Target, an EF-hand domain-containing protein from Actinomycetes (possibly a single domain of it): MTSALRTTKLRKLFSAYDVDQDGVMDELDVTALAQMWCDTYDLPPRSADWSNIHRQAHRMFRDMPGSLDADGDKKVTIEEWVAWGDDPEFQKFVENSAIPFSMAVFAAADKDRDGRINAQEMMAAQIKGGMSEEETNKAFALLDADGDGYVTTDEYVQASREFYLSDDPAARGNHIAGEL

Starting antibody Fv: VH: EVQLVESGGGLVQPGGSLRLSCAASGFTFSSYEMNWVRQAPGKGLEWVGEIFSKQYFYTTHYAESVKGRFTISRDDSKNSLYLQMNSLKTEDTAVYYCARITVRRDDKKYVDTGMDPWGQGTTVTVSS VL: DIVMTQTPLSLSVTPGQPASISCKSSQSLLFSDGNSMLNWVLQKPGQSPQRLIYEASKRDSGVPDRFSGSGSGTDFTLKISRVEAEDVGVYYCMQLIIPSTFGQGTKLEIK

Structure prediction before any mutation:
């Protein structure tokens, strides 16, 4: 079922973000996620790429649905997140909040600023989702449309969009976060 | 109104230890990253280290010259910043300042803007 | 580490005349929002440092408008349009990327 595919993908993504695995994402989980990416690319604190990753991660979290606890702290449950995937506004969230975060990560991986990343740079992401070298190489090969050994910014953005929004089992972006 | 007051400086022999304190008032201390900066006699300013807020898990960073010998900590319930200095050397002789990292509101999150205010400093002299 | 280089290291100025201090960083200080993470700090004789300028060009509250900062990326300038006696001290540029670093300082004196 197309709905089942997107549900599976969204649950996998939430599990990667829920650092303490308590079924609830909060601002500390978002900071831990951002910091994990910064550590992956060895970014100096307060550098441009470090700051952009943290900025976009926290903006994305602020734009997610959720409720405030008794202390006024925002919480997002896995059930709320998965239900958000069916909301008419979810595409706006993807374009305006999730994609900018993906672009911040791509910018940090693209150390020579040429608008492309290679398999080695993309493989650093395997720590994030628990992807094996084999899973990462498969995902890279699917995204490298012209077979030149690189993934462009546009290809990465499109893959991210497909991951969030596509119900097509053949979409190239379905495995950007590893095996479903 | 916003105020930082350092204390705990003094004379110590090489190899000794000293603990500095910085008492904060006039702002929500727990929300801000805090720094230690030092100035040797007749010299310029040198960053010693920084401690991040609870949101960043109180992560600490140190200048290479003090790494492994100095430890920064904070107690948000007491609005206090600390610098534990061990294995002191004569080159650690300086006035030590604490400083707050200020922020500006961005439409996405707060952006760190610099060090303001600075405390009045406390003098550490390492001499045999 | 990002090296911050100030010129001149010493400046002697007649009251009422302009002064200009250059600061160069060994790496870009430009942020993703287009601002540069560069502060100018003044330490008056016998006092602790006080910030004058943040984000290369923004004056702190209470700083006289005769002080102005300019520049972006790696090259920055602090200008004082008309130096007054109270401006005496040592001026530092500094950057916030960890590990934070300062320029050597520029001592401003009245001639």
């Amino acid at each position: 079922m197309t709905s089942a595919l997107r549900t599976t993908k969204l649950r996998k993504l939430f599990s990667a973000y829920d650092v303490d695995q308590d079924g609830v994402m909060d601002e500390l989980d978002v900071t831990a996620l951002a910091q994990m990416w910064c550590d992956t690319y060895d970014l100096p604190p307060r550098s441009a790429d470090w700051s952009n990753i943290h900025r976009q991660a926290h903006r994305m979290f602020r734009d997610m649905p959720g409720s405030l606890d008794a202390d006024g702290d925002k919480k997002v449950t896995i059930e709320e997140w998965v239900a958000w995937g069916d909301d008419p506004e979810f595409q706006k969230f993807v374009e305006n909040s999730a994609i900018p975060f993906s672009m911040a990560v791509f910018a940090a991986a693209d150390k020579d600023r040429d608008g492309r990343i290679n398999a080695q740079e993309m493989m650093a992401a395997q720590i994030k989702g628990g992807m094996s070298e084999e899973e990462t190489n498969k995902a890279f090969a699917l995204l490298d449309a012209d077979g030149d050994g690189y993934v462009t910014t546009d290809e990465y953005v499109q893959a991210s969009r497909e991951f969030y929004l596509s119900d097509d089992p053949a979409a190239r972006g379905n495995h950007i976060a590893g095996e479903l | 109104e916003v105020q930082l007051v350092e204390s705990g400086g003094g004379l110590v022999q090489p190899g000794g230890s000293l603990r500095l304190s910085c008492a904060a008032s006039g702002f929500t201390f727990s929300s801000y990253e805090m720094n230690w900066v030092r100035q040797a006699p007749g010299k310029g300013l040198e960053w010693v280290g920084e401690i991040f807020s609870k949101q960043y898990f109180y992560t600490t960073h140190y200048a290479e010259s003090v790494k492994g010998r100095f430890t920064i900590s904070r107690d948000d319930s007491k609005n206090s910043l600390y610098l534990q200095m061990n294995s002191l050397k004569t080159e650690d002789t300086a006035v030590y300042y604490c400083a707050r990292i200020t922020v500006r509101r961005d439409d996405k999150k707060y952006v760190d803007t610099g060090m303001d205010p600075w405390g009045q400093g406390t003098t550490v002299t390492v001499s045999s | 580490d990002i090296v911050m280089t100030q010129t001149p290291l010493s400046l002697s100025v007649t009251p009422g005349q302009p002064a200009s201090i250059s600061c160069k960083s060994s790496q870009s200080l430009l942020f993703s929002d287009g601002n540069s993470m560069l502060n100018w700090v003044l330490q008056k004789p016998g006092q602790s440092p006080q910030r004058l300028i943040y984000e290369a060009s923004k004056r702190d509250s209470g700083v006289p408008d005769r002080f102005s900062g300019s520049g972006s990326g790696t090259d920055f300038t602090l200008k004082i349009s008309r130096v007054e006696a109270e401006d005496v001290g040592v001026y530092y540029c500094m950057q916030l990327i960890i590990p934070s670093t300062f320029g050597q300082g520029t001592k401003l004196e009245i001639k």

The site comprised a target loop, P44 to S47, and helical surfaces spanning E27 to A32 and A48 to R62. Initially, the heavy chain's CDR-H2 lay against the helices, CDR-H3 reached target R46 and R55, and the light chain met the loop and target S51 and N52. Antibody residues are labelled heavy or light, and numbering is sequential along each chain. Every structure and outcome here was computed, and nothing was measured. Each design was compared with the parent sequence, the best one up to that point.

The first design, light I98P, had much weaker predicted binding. In CDR-L3, light I98 had rested on target P45 and shared a backbone-to-backbone hydrogen bond with it. With proline, the complex could not be modelled reliably. Proline lacks an amide hydrogen and restricts the backbone, so it probably disrupted that pairing.

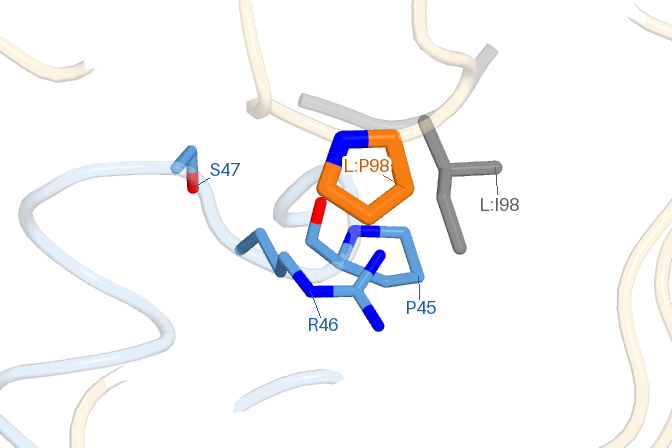
Light I98P is laid onto the parent's pose, with the old side chain gray, the new one orange and target P45, R46 and S47 blue. Each close-up shows one of several predicted models, with close polar atoms joined by dashes; a bond that most other predictions lack is treated as absent in the text.

Heavy K108D had a large positive predicted effect. The lysine in CDR-H3 had made no lasting contact, whereas aspartate formed a salt bridge with target R62. Elsewhere, heavy D112 settled against target R46, and light F31 against target S47 and A48. Reversing the charge near an arginine plausibly turned repulsion into attraction. This design became the parent sequence.

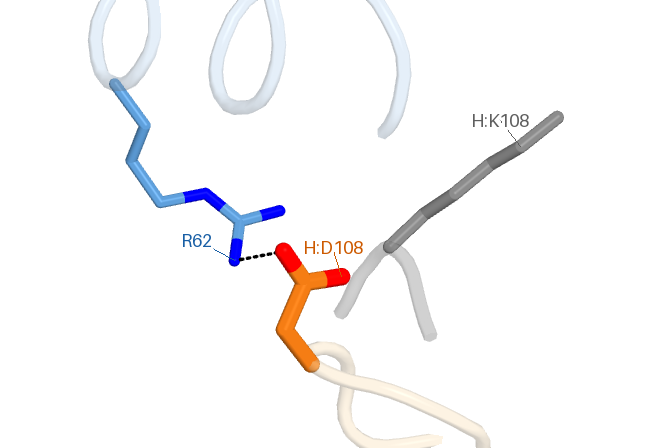
Heavy K108D is shown with target R62, with the old antibody laid onto the new pose.

Heavy I101W was predicted to impair binding severely. This CDR-H3 isoleucine had packed against target R46, and the tryptophan variant had no dependable placement on the target. The much larger indole may have crowded the space that the arginine occupied.

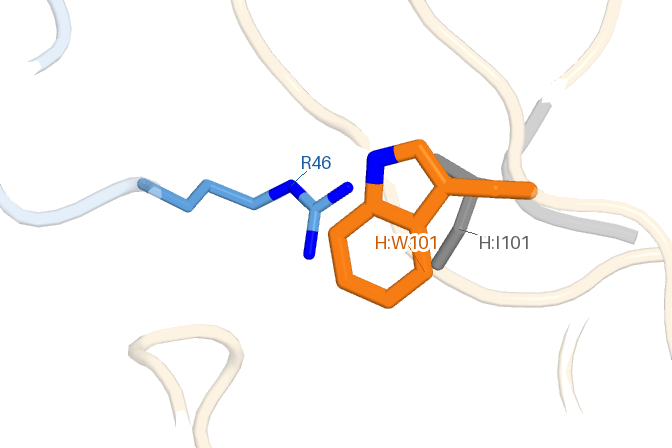
Heavy I101W is laid onto the parent's pose beside target R46.

Heavy F52L was expected to hurt greatly. In the parent sequence, this CDR-H2 phenylalanine lay against target P45 and W50; leucine yielded no convincing complex. Both side chains are hydrophobic, so the result suggested a need for the size and flat face of an aromatic ring, which pairs well with proline and tryptophan.

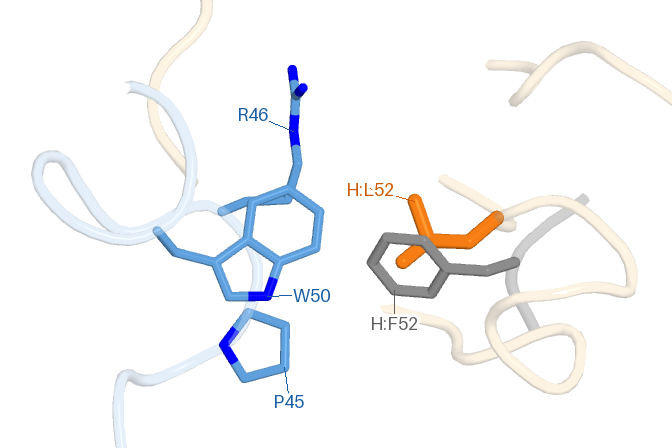
Heavy F52L is shown with target P45, R46 and W50.

Heavy V103G left predicted binding about the same. Neither residue engaged the target consistently, which may explain why removing this CDR-H3 side chain was tolerated. Light F31 stopped packing against target A48, and light L96 against target R46, at little apparent cost. The parent sequence kept valine.

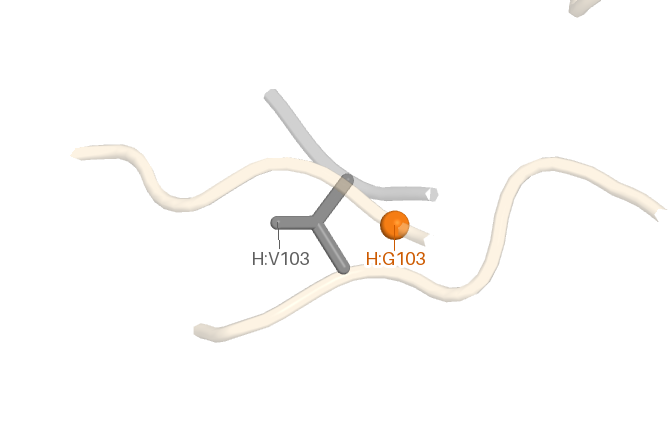
Heavy V103G is shown with no target residue close enough to draw.

With light F31Q, predicted binding was stronger. The CDR-L1 phenylalanine had covered target S47, A48 and S51, while glutamine hydrogen-bonded to target S51 and the backbone of R46. Light S32 also gained a hydrogen bond to target R55. Around target R46, light I98 gained packing, light L96 lost it, and heavy D112 lost both its packing and its salt bridge. An amide apparently suited this rather polar patch better than a ring, and the mutation was carried forward.

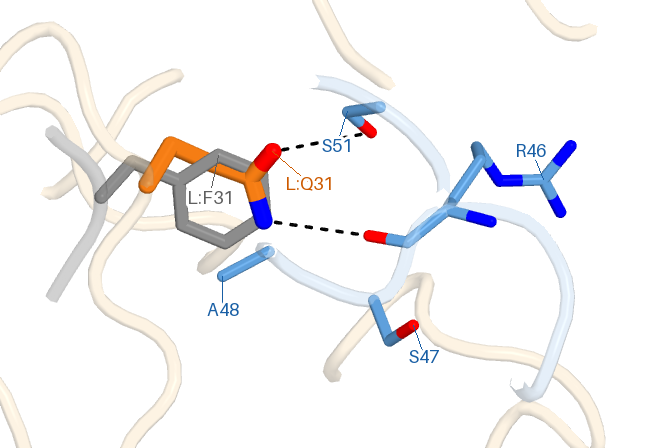
Light F31Q is shown with target R46, S47, A48 and S51.

The predicted effect of heavy E50N was neutral. Glutamate had formed a salt bridge with target R46, and asparagine found no steady partner. However, heavy E33 took up a salt bridge with that arginine, which may have compensated. Packing shifted too: heavy K109 met target R55 and heavy D112 met target R46, while heavy F52 left target W50 and heavy F57 left target L28. The mutation was not kept.

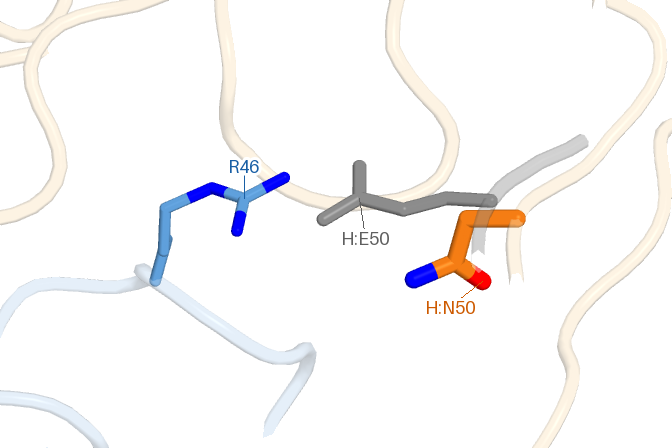
Heavy E50N is shown with target R46.

Heavy Y56T had a strongly negative predicted effect. The CDR-H2 tyrosine had nestled among target T31, W50 and H54, spanning both helical stretches. No trustworthy binding mode emerged with threonine, whose short, branched side chain probably could not fill that space.

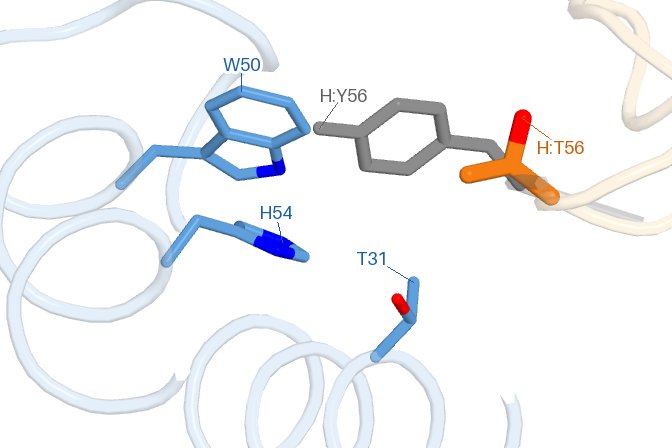
Heavy Y56T is laid onto the parent's pose beside target T31, W50 and H54.

Light Q31P made predicted binding far weaker. Glutamine's hydrogen bonds to target S51 and the R46 backbone gave way to a glancing contact with target A48. Light S32 lost its hydrogen bond to target R55, and heavy F57 its packing against target L28. Contacts gained by heavy K109 with target R55 and heavy D112 with target R46 did not make up the difference. Proline offered neither glutamine's polar groups nor phenylalanine's broad surface, and it may also have distorted CDR-L1.

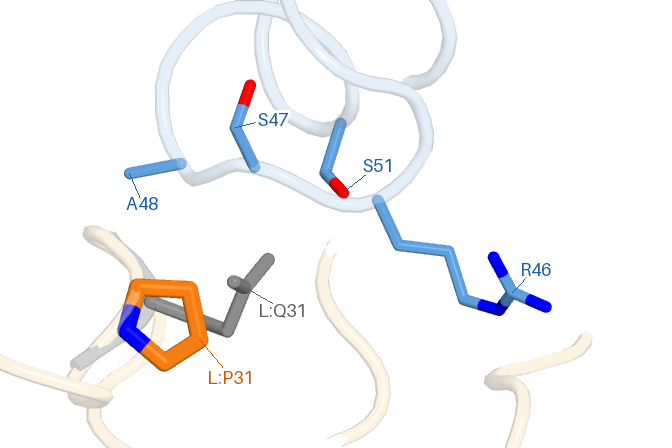
Light Q31P is shown with target R46, S47, A48 and S51.

Heavy D106S was expected neither to help nor to hurt. Although this aspartate had formed a salt bridge with target R55 in the starting design, it had no persistent contact in the parent sequence, and serine made none either. There was seemingly little to lose, though heavy F57 slipped off target L28. Aspartate stayed.

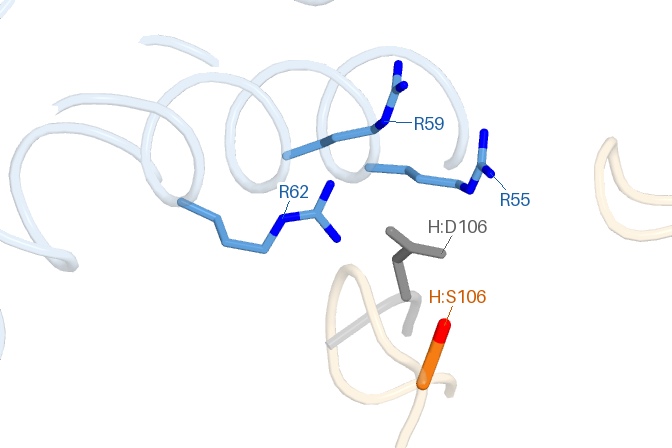
Heavy D106S is shown with target R55, R59 and R62.

Heavy K109Y was predicted to improve binding. Lysine had lacked a stable partner, but tyrosine lay against target R55 and H58. Heavy D108 added packing against target R62, and heavy D112 recovered its packing and salt bridge with target R46, although light I98 lost its packing there. Aromatic rings sit well against arginine and histidine, and removing a positive charge near this basic helix may also have contributed. The mutation joined the parent sequence.

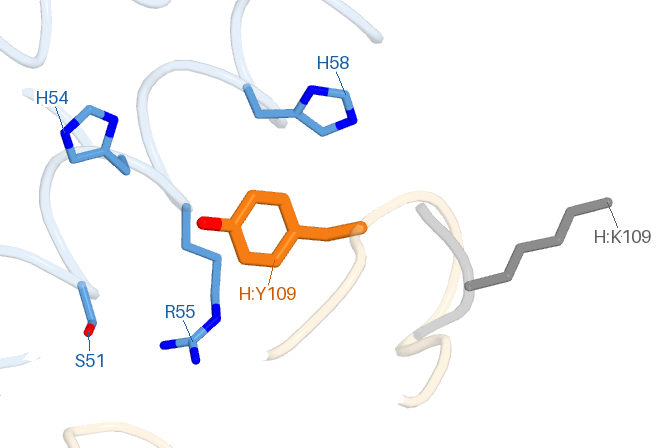
Heavy K109Y is shown with target S51, H54, R55 and H58, with the old antibody laid onto the new pose.

For light I97L, the predicted effect was negative. Both isomers packed against target R46 and S47, so the contacts did not explain the result. Isoleucine's branching next to the backbone may have suited CDR-L3 better.

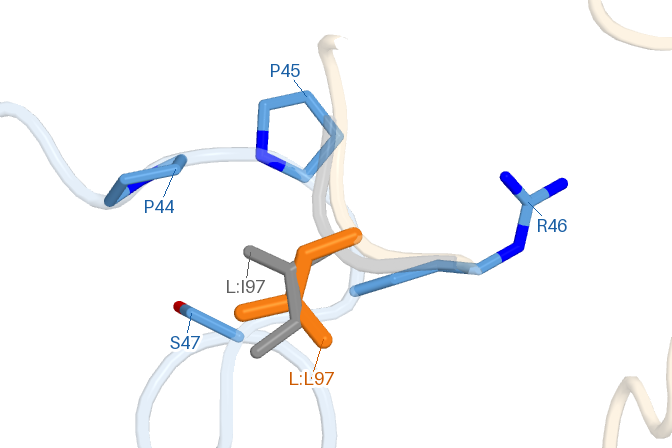
Light I97L is shown with target P44, P45, R46 and S47.

Light L96W gave weaker predicted binding. In the parent sequence, leucine only grazed target P45 and R46. Tryptophan pressed against that arginine, but heavy D112 ceased to pack there. The bulky ring may have gained its contact at the expense of a better arrangement, and leucine was retained.

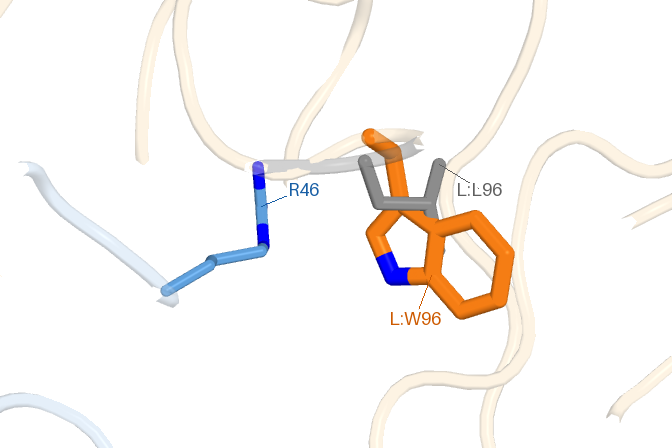
Light L96W is shown with target R46.

Heavy S31N made no appreciable difference to predicted binding. Neither serine nor asparagine held a contact with the target, consistent with this CDR-H1 position lying outside the interface. The parent sequence was unchanged.

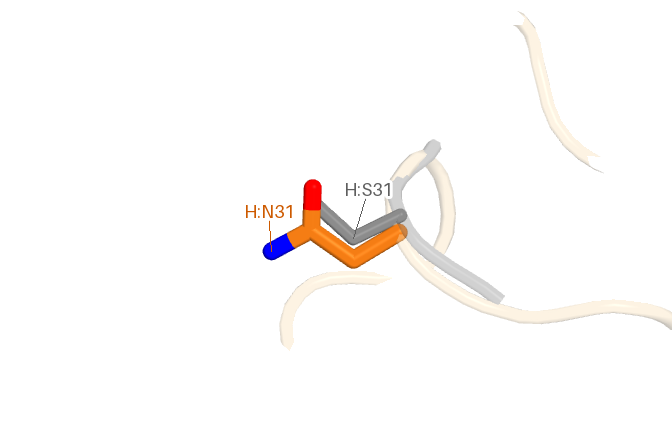
Heavy S31N is shown with no target residue near enough to draw.

With heavy Q55R, predicted binding stayed roughly level. The CDR-H2 glutamine had hydrogen-bonded to target T31 and the backbone of E27. Arginine instead made a salt bridge with target E27 and a hydrogen bond to target H58. The exchange appeared to be an even one, and the mutation was not adopted.

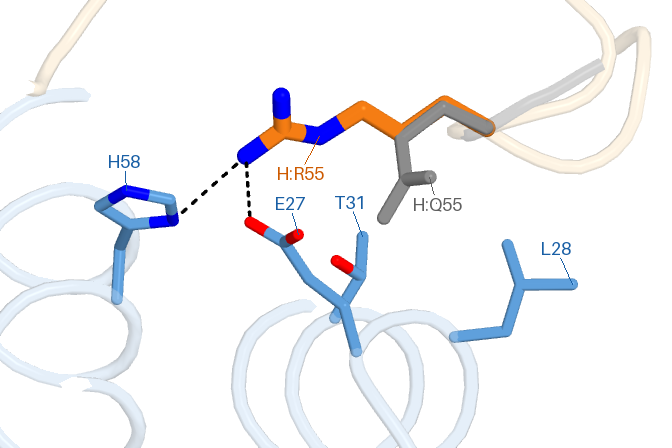
Heavy Q55R is shown with target E27, L28, T31 and H58.

The best design overall combined heavy K108D+K109Y with light F31Q. Its interface was modelled with confidence, and its predicted binding was much stronger than that of the starting design.

Final antibody Fv: VH: EVQLVESGGGLVQPGGSLRLSCAASGFTFSSYEMNWVRQAPGKGLEWVGEIFSKQYFYTTHYAESVKGRFTISRDDSKNSLYLQMNSLKTEDTAVYYCARITVRRDDDYYVDTGMDPWGQGTTVTVSS VL: DIVMTQTPLSLSVTPGQPASISCKSSQSLLQSDGNSMLNWVLQKPGQSPQRLIYEASKRDSGVPDRFSGSGSGTDFTLKISRVEAEDVGVYYCMQLIIPSTFGQGTKLEIK

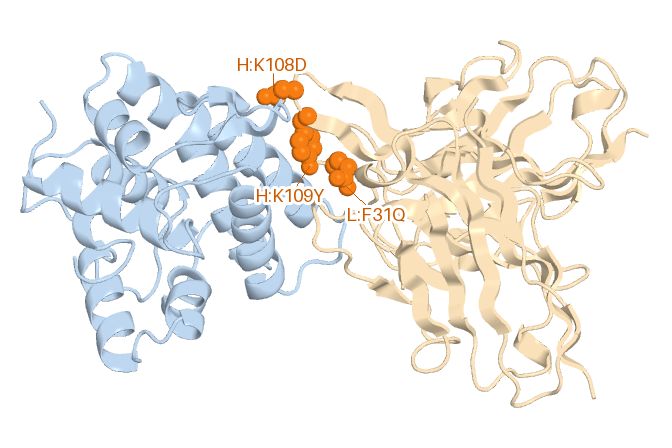
The whole final complex is shown with the target pale blue, the antibody pale orange and the side chains of heavy K108D+K109Y and light F31Q as orange spheres.

Against this target, the predictions favored aromatic rings at heavy 52 and 56 around target W50, with heavy F57 alongside on target L28, T31 and A32. Along the basic helix, they favored an acid at heavy 108 for target R62 and tyrosine at heavy 109 for target R55 and H58, each in place of lysine. At the target loop, they preferred a hydrogen-bonding amide at light 31 and isoleucine at light 97, light 98 and heavy 101, with acidic partners close to target R46.

The predictions disfavored proline at light 31 or 98, tryptophan beside target R46 at heavy 101 or light 96, and smaller, nonaromatic replacements at heavy 52 or 56. Heavy 31, 50, 55, 103 and 106 each tolerated the substitution tried, without a predicted gain.